# Designing a nanobody against a NIPSNAP domain-containing protein

The target is a NIPSNAP domain-containing protein from Trypanosomatidae.

Target sequence: MLRLCARHLGDAKSASHVYELRTYVVAPEKYDSFHQLSMKYMPQRPCIGICQGCWTVQLGGVNQYIQIWRYENLKHRYDCRKQVEQDQEWLRTYVKPADDMMISKSNTLLRLVYREGNASTQSYKYLMQVSPHKEVELSGPSATLAATFQVIVGEEEGKYIHLVKGHKLDDVIPVTPTLGCSSKIMGPVRWSSTMNCLWR

Starting nanobody, numbered sequentially along the chain: QVQLQESGGGLVQAGGSLRLSCAASGSTSSIIMMGWYRQAPGKQRELVAVISPRGTYYADSVKGRFTISRDNAKNTVYLQMDSLRPEDTAVYYCNAVALIGFFEEYWGQGTQVTVSS

Predicted structure:
């Protein structure tokens, strides 16, 4: 699938947007239930922020979900969160059950440094690397840098987060561990189609 | 894949009204959210309004003056713009988010809105 409209956004200007990385650690005995809850309800979330991706961590952490959200600014984020907090059906059906399954939640504020221009709908595996370096060394020609962010607020402030993608897990494994970096290997969450799509 | 076509832009005097349309075609059953953004010359693109099954959202600068709505039979989303001001002058872009295993984002080509004083 082709994202033709990304060119119309003026990719160099998307650096004005703010991004939020959210990390959820789910109780081991509740992980499958959390996954099923998320597959059912997350596409219907009342927040109007644009989700840039949701992943399960396969290596570098266990029972973890990673999400990246894009907002126009912090005011937009505030408005979206207020909308969520005021939606009683959403709180009852998703938030309360989900919170009962989580061990911890954390977030950091990011700014976009780089994003590839031509996204694909192909299924990829990802490496998320937190690094003190703005540049990233790819493991080989089968790996592609999807995006780089800089942490503005939160843990690892000032460091960079690189999202590297490839077709197989072996394509995204760092060839040589880099001092000061930490990494997670992740697979994208594939939500099922829902009957609540806008055009039913 | 999804294609979006905007229409309804043009020149209008301050205080006037204009209605933008965004027709969606292709794999439209996967669309879970649509919206409007705008970009004035020399400024960053900004969110104007969003519609989803769970409701609508408006930027503060247009709240009370603009209304987003939908016509499911025509796979079309509208932006009714009332009480227009010169600062509303911009290219308006339609945006759609589809769920095809994961989120995909689509954009229209844009339609010019010019509000004269």

All structures and outcomes here are computed predictions, and no binding has been measured.

## Candidate 1

Q: Does Ser52Phe improve the binder's predicted affinity for the target?

A: Yes, predicted affinity improves. Ser52, in CDR2, only grazes the target's Leu198, whereas phenylalanine rests against the target's Pro46 and Cys47. The large ring probably covers nonpolar surface that serine cannot reach. The binder's Arg54 also gains contact with target Glu89. This candidate becomes the baseline, the best design so far, on which further substitutions are made.

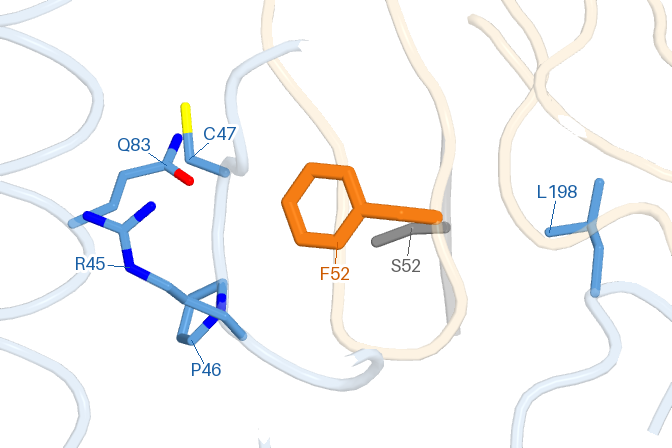
Ser52Phe, with the old side chain in gray, the new one in orange, and target residues including Pro46, Cys47 and Leu198 in blue. In every panel, a dashed line is a polar contact in that particular model; only those that persist from model to model count as bonds in the text.

## Candidate 2

Q: True or false: the Thr56Ile, Phe103Tyr candidate is predicted to bind less tightly than the baseline.

A: True, it is predicted to bind far less tightly. In CDR2, position 56 keeps its backbone hydrogen bond to the target's Gln83. In CDR3, Phe103 lies against the target's Cys51 and Trp191, but the pose shifts and tyrosine instead hydrogen-bonds to target Tyr19, Gln52 and Arg115. The hydroxyl may suit the original nonpolar site poorly, though either substitution could be responsible. Neither is kept.

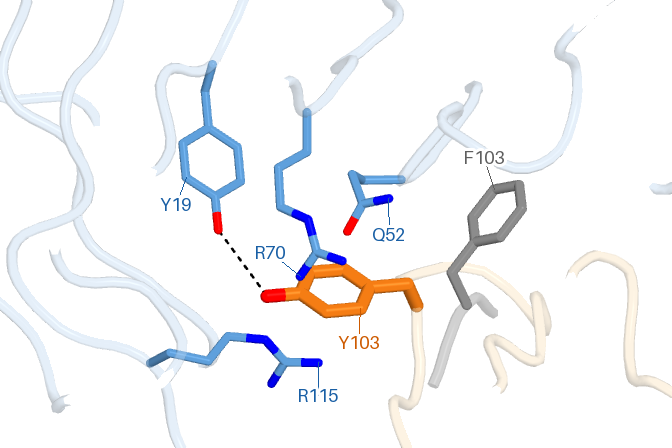
Phe103Tyr near target Tyr19, Gln52 and Arg115, with the old binder laid onto the new pose.

## Candidate 3

Q: Consider Gly101Pro. Does it raise, lower or preserve predicted binding?

A: It preserves predicted binding. In the baseline, this CDR3 glycine just brushes the target's Val189, Arg190 and Trp191. Proline makes a backbone-to-backbone hydrogen bond with Trp191, as glycine does in the starting design. The loop seems to tolerate the rigid ring without clear benefit, and the baseline stays.

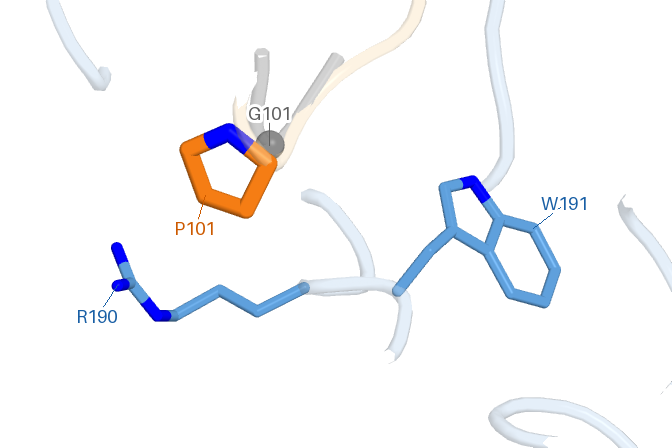
Gly101Pro beside target Arg190 and Trp191.

## Candidate 4

Q: Is the Tyr57Lys, Gly101Glu candidate predicted to be worse at binding than the baseline?

A: Yes, far worse, and no reliable pose is predicted. Tyr57, in CDR2, sits against the target's His76 and Asp79 and hydrogen-bonds to Asp79. Lysine could in principle pair with that aspartate, but it lacks the flat ring. Glutamate adds bulk and charge where Gly101 skims the target. The two effects cannot be separated, and both substitutions are dropped.

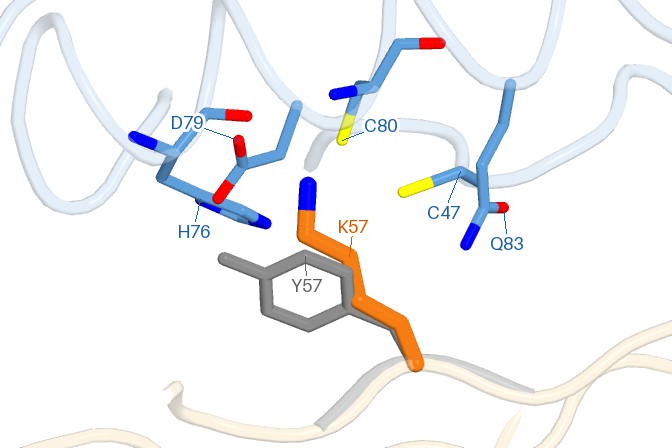
Tyr57Lys laid onto the earlier design's pose, near target His76 and Asp79.

## Candidate 5

Q: Say whether Met34Thr with Ile51Phe raises predicted binding.

A: It doesn't; it lowers predicted binding. Met34, in CDR1, touches the target's Leu198 and Trp199, while the shorter threonine reaches only Leu198. In CDR2, Phe51 presses on Leu198, which isoleucine hardly meets.

The pose shifts. Some contacts appear, including binder Arg54 with target Pro46, but the binder loses Ile31's backbone hydrogen bond to Leu198, Ile32's contact with Asn196 and Leu99's with Pro43. Together the substitutions may unsettle the fit around the target's C-terminal tail. The baseline is unchanged.

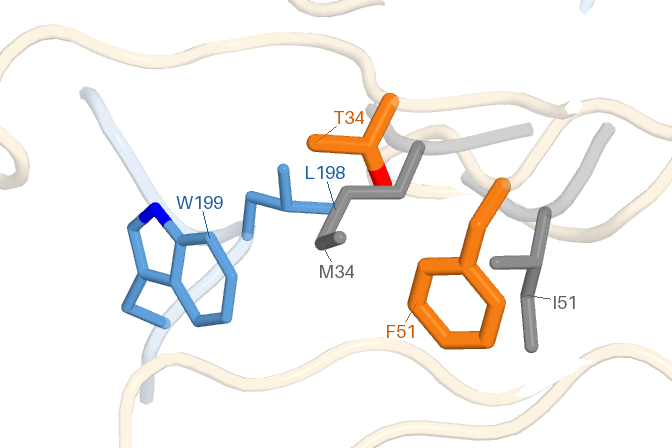
Met34Thr and Ile51Phe beside target Leu198 and Trp199.

## Candidate 6

Q: Can you tell whether Pro53Ile with Gly101Pro improves predicted affinity?

A: Yes, predicted affinity improves. In CDR2, Pro53 contacts the target's Leu198, whereas isoleucine settles against Asn196 and Cys197. Pro101 leans on target Arg190 and makes its backbone hydrogen bond with Trp191, while the binder's Phe52 loses touch with Pro46.

Gly101Pro alone is neutral, so adding Ile53 makes the difference, at least with Pro101 present. Its branched side chain may fit this stretch of the tail better. Both substitutions enter the baseline.

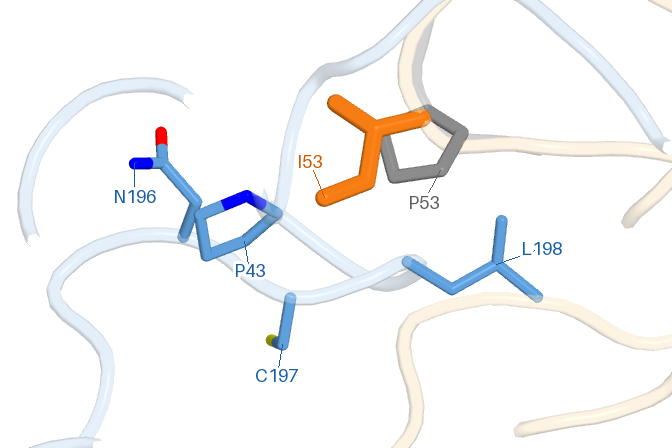
Pro53Ile near target Asn196, Cys197 and Leu198.

## Candidate 7

Q: True or false: the Thr28Ile, Arg54Glu candidate is expected to bind less tightly than the baseline.

A: True, it is expected to bind much less tightly, and its placement is uncertain. Arg54, in CDR2, touches the target's Gln44 and forms salt bridges with Asp87 and Glu89. Glutamate would put a negative charge beside both acids, a plausible cause. However, Thr28 in CDR1, whose backbone hydrogen-bonds to target Trp199, changes too and may contribute. Neither substitution is retained.

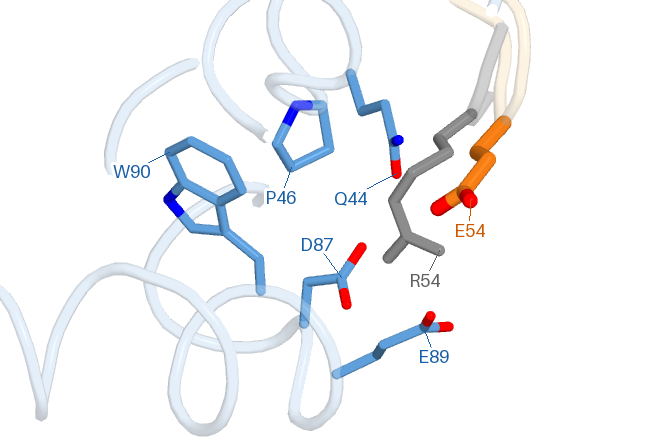
Arg54Glu laid onto the earlier design's pose, near target Gln44, Asp87 and Glu89.

## Candidate 8

Q: Consider Tyr57Asn with Glu104Leu. Does the pair raise, lower or preserve modelled binding?

A: It lowers modelled binding sharply, leaving no trustworthy pose. Asparagine can hydrogen-bond, but it is probably too short to replace tyrosine against the target's His76 and Asp79. Leucine removes the charge from CDR3's Glu104, which lies against target Thr121. Either could matter, and the baseline stands.

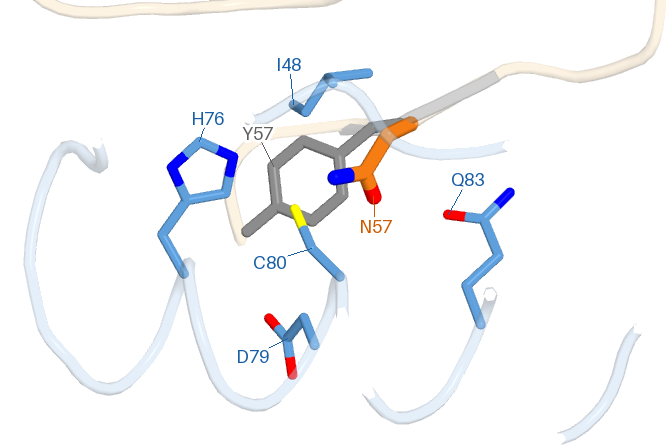
Tyr57Asn laid onto the earlier design's pose, near target His76, Asp79 and Gln83.

## Candidate 9

Q: Is the Ile53Val, Tyr57Glu candidate expected to bind worse than the baseline?

A: Yes, it is expected to bind far worse, and no dependable complex emerges. Valine trims the side chain that meets the target's Asn196 and Cys197. Glutamate replaces Tyr57's ring with an acid next to target Asp79, where repulsion is plausible. Valine's own effect is unknown, and both are discarded.

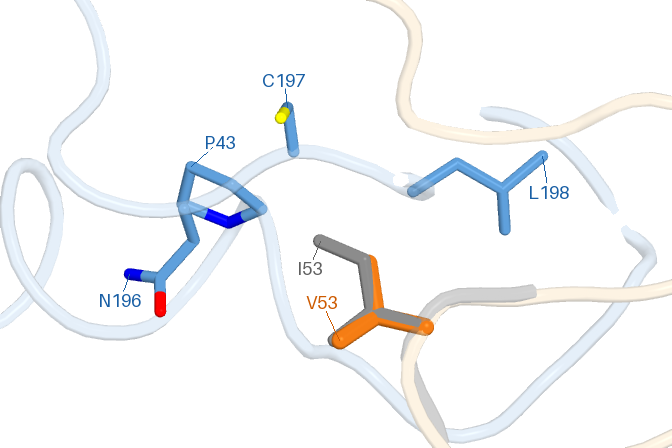
Ile53Val laid onto the earlier design's pose, near target Asn196 and Cys197.

## Candidate 10

Q: Say whether Val50Tyr with Phe102Val raises predicted binding.

A: It does raise predicted binding. The binder's Val50, in CDR2, has no consistent target contact, but tyrosine reaches the target's Cys47 and Ile50 and hydrogen-bonds to His76. In CDR3, Phe102 spreads over target Ser123, Pro188, Val189 and Arg190. Valine keeps the Pro188 contact and adds a backbone hydrogen bond to Gln122.

Nearby, the binder's Met33 meets Cys47, Phe52 regains Pro46, and Arg54 trades packing on target Gln44 for a hydrogen bond to its backbone, while Ile53 loses Cys197. Tyrosine may fill a gap and valine may let CDR3 settle closer, but neither can be credited separately. Both join the baseline.

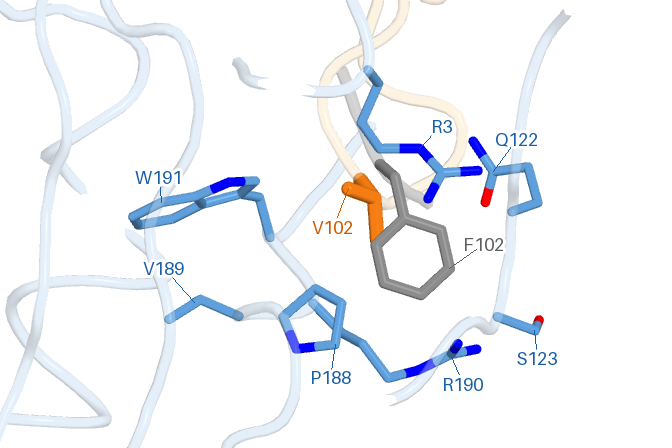
Phe102Val near target Gln122, Ser123, Pro188, Val189 and Arg190.

## Candidate 11

Q: Would Phe103Trp improve the binder's computed affinity?

A: No, computed affinity drops. Phe103 nestles against the target's Ile48, Cys51 and Trp191. Tryptophan keeps the last two but exchanges Ile48 for Cys54. The binder's Glu104 gains contact with Thr121 but loses its hydrogen bond to Ser120, Ile100 loses its backbone bond to Gln122, and Met33 leaves Cys47. The larger ring probably nudges its neighbors out of place. Phe103 stays.

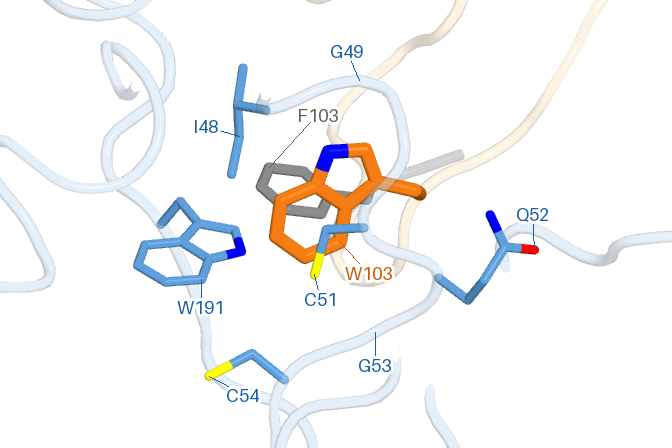
Phe103Trp among target Ile48, Cys51, Cys54 and Trp191.

## Candidate 12

Q: True or false: the Tyr57Phe, Val102Ile candidate is predicted to bind less tightly than the baseline.

A: True, predicted binding is far weaker, with no convincing pose. Phenylalanine keeps the ring at position 57 but lacks the hydroxyl that bonds to the target's Asp79. Isoleucine adds a carbon where Val102 meets target Pro188 and Gln122. This pair alone cannot show which small change matters, and neither is adopted.

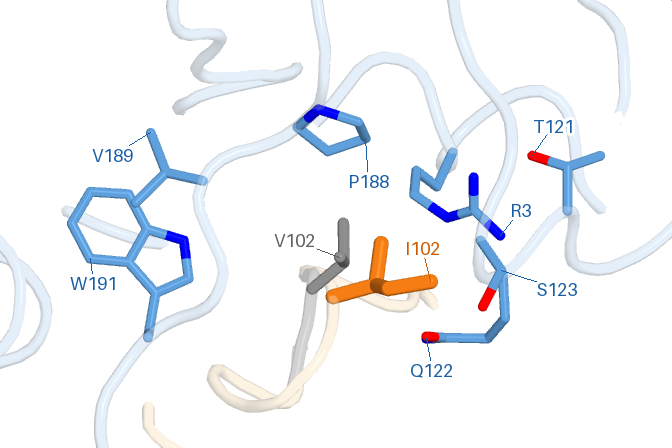
Val102Ile laid onto the earlier design's pose, near target Gln122 and Pro188.

## Candidate 13

Q: Consider Tyr57Leu with Leu99Val. Does the pair raise, lower or preserve predicted binding?

A: It lowers predicted binding greatly, and the binder cannot be placed with confidence. Leucine offers neither an aromatic ring for the target's His76 nor a hydrogen bond for Asp79. In CDR3, valine shortens Leu99, which touches target Pro43 and Trp191. Both sites may suffer, and the baseline remains.

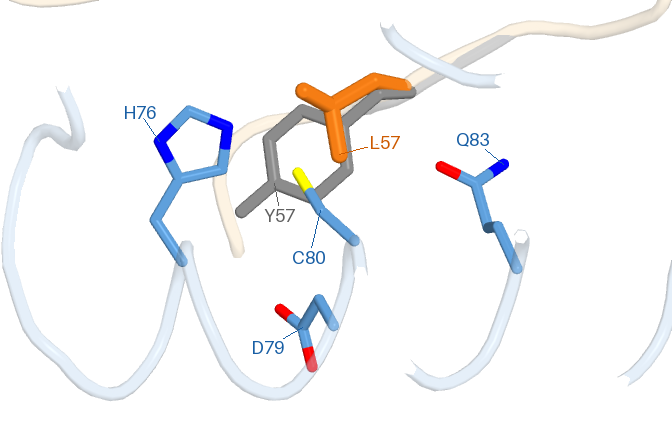
Tyr57Leu laid onto the earlier design's pose, near target His76 and Asp79.

## Candidate 14

Q: Is the Tyr57His, Pro101Gln candidate worse than the baseline in predicted binding?

A: Yes, far worse, with no reliable pose predicted. Histidine is aromatic and can hydrogen-bond, but it may not reach the target's Asp79 as tyrosine does. Glutamine loosens the backbone where Pro101 touches target Arg190 and bonds to Trp191. Their shares of the loss are unknown, and neither is carried forward.

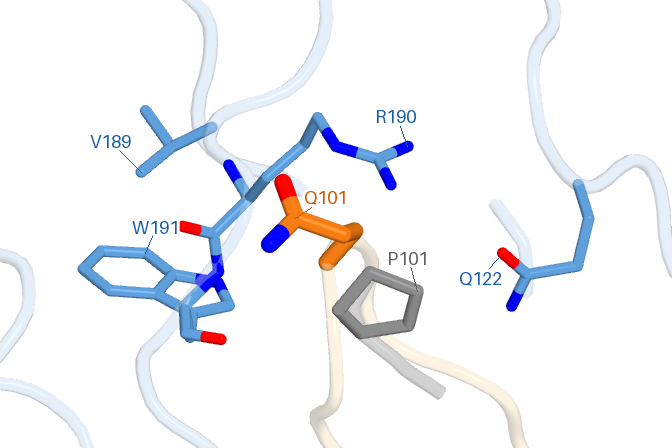
Pro101Gln laid onto the earlier design's pose, near target Arg190 and Trp191.

## Candidate 15

Q: Say whether Tyr57Phe alone raises predicted binding.

A: It doesn't; predicted binding falls steeply and the pose becomes uncertain. Only the hydroxyl is removed, so its hydrogen bond to the target's Asp79 appears crucial, and a ring beside His76 is not enough. This substitution could account for candidate 12 without any harm from Val102Ile. A need for tyrosine's particular reach and hydroxyl also fits every other replacement at position 57. Tyr57 stays.

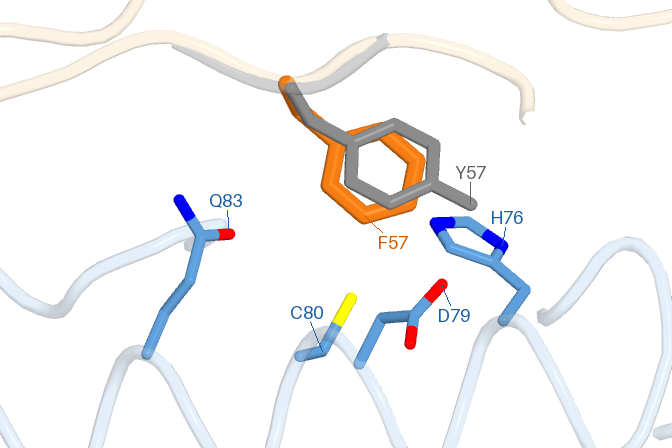
Tyr57Phe laid onto the earlier design's pose, near target His76, Asp79, Cys80 and Gln83.

## Candidate 16

Q: Does Tyr50Val with Phe103Tyr improve predicted affinity?

A: No, predicted affinity drops a long way. Returning to valine gives up Tyr50's contacts with the target's Cys47, Ile50 and His76. Tyr103 touches target Cys51 and Gln52 but loses Ile48 and Trp191. The pose shifts, separating the binder's Ile32 from Asn196 and Met33 from Cys47 and Gly49.

Both candidates carrying Tyr103 move and lose its Trp191 contact, which suggests the hydroxyl is unwelcome, although each has a second substitution. The baseline is kept.

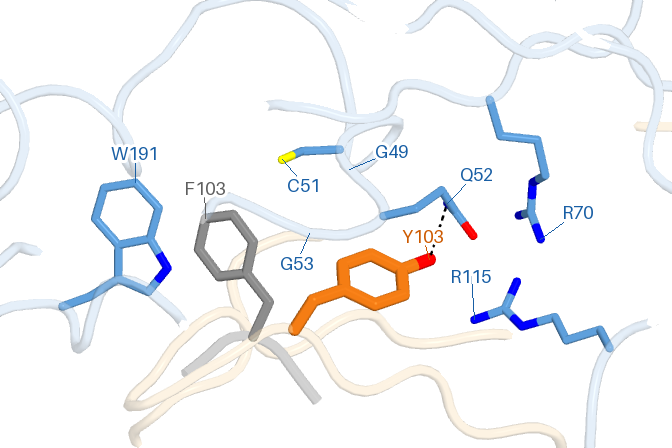
Phe103Tyr near target Cys51, Gln52 and Trp191.

## Candidate 17

Q: True or false: the Ile53Val, Val102His candidate is expected to bind less tightly than the baseline.

A: True, it is expected to bind far less tightly, with no credible pose. Ile53 now rests on the target's Gln44 and Asn196, which valine may reach less well. Histidine puts a polar ring where Val102 meets target Pro188 and Gln122. Size alone is a poor explanation, since earlier designs accommodate phenylalanine there. The cause is unresolved, and neither substitution is kept.

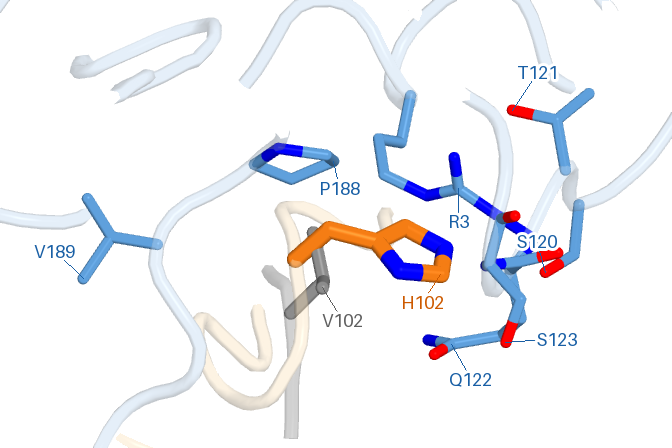
Val102His laid onto the earlier design's pose, near target Gln122 and Pro188.

## What the target wants from a binder

The best design is candidate 10, carrying Val50Tyr, Ser52Phe, Pro53Ile, Gly101Pro and Phe102Val. It is predicted to bind far better than the starting nanobody, with a confidently modelled interface.

Final sequence: QVQLQESGGGLVQAGGSLRLSCAASGSTSSIIMMGWYRQAPGKQRELVAYIFIRGTYYADSVKGRFTISRDNAKNTVYLQMDSLRPEDTAVYYCNAVALIPVFEEYWGQGTQVTVSS

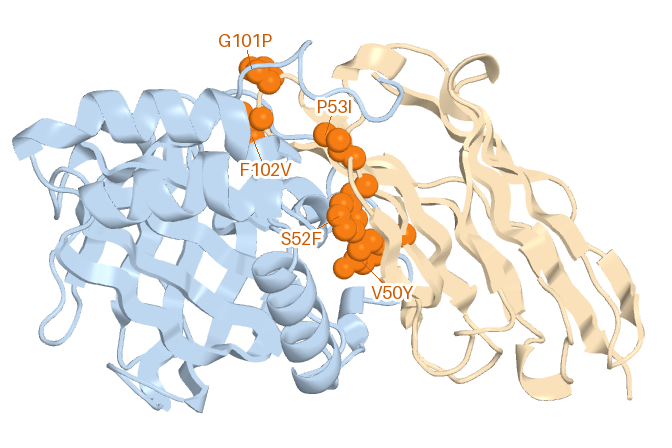
The final complex, with the target in pale blue, the binder in pale orange and side chains that differ from the start as orange spheres.

In CDR2, the predictions favor tyrosine at 57 for the target's His76 and Asp79, and phenylalanine at 52 over Pro46 and Cys47. They also favor isoleucine at 53 near Asn196. With evidence only from paired changes, they support tyrosine at 50 reaching His76 and a positive arginine at 54 facing Asp87 and Glu89.

In CDR3, they favor phenylalanine at 103 against the target's Ile48, Cys51 and Trp191, alongside nonpolar Leu99. Proline is tolerated at 101, and valine at 102 works in combination with Tyr50. The target's Leu198 and Trp199 are held by the binder's Ile31 and Met34 and by framework residues Arg70, Asn72, Asn75 and Val77, though these framework positions are untested.

The predictions argue most clearly against removing Tyr57's hydroxyl or enlarging Phe103 to tryptophan. More tentatively, they discourage tyrosine at 103, acids facing the target's acids, and shorter side chains at 34, 53 and 99.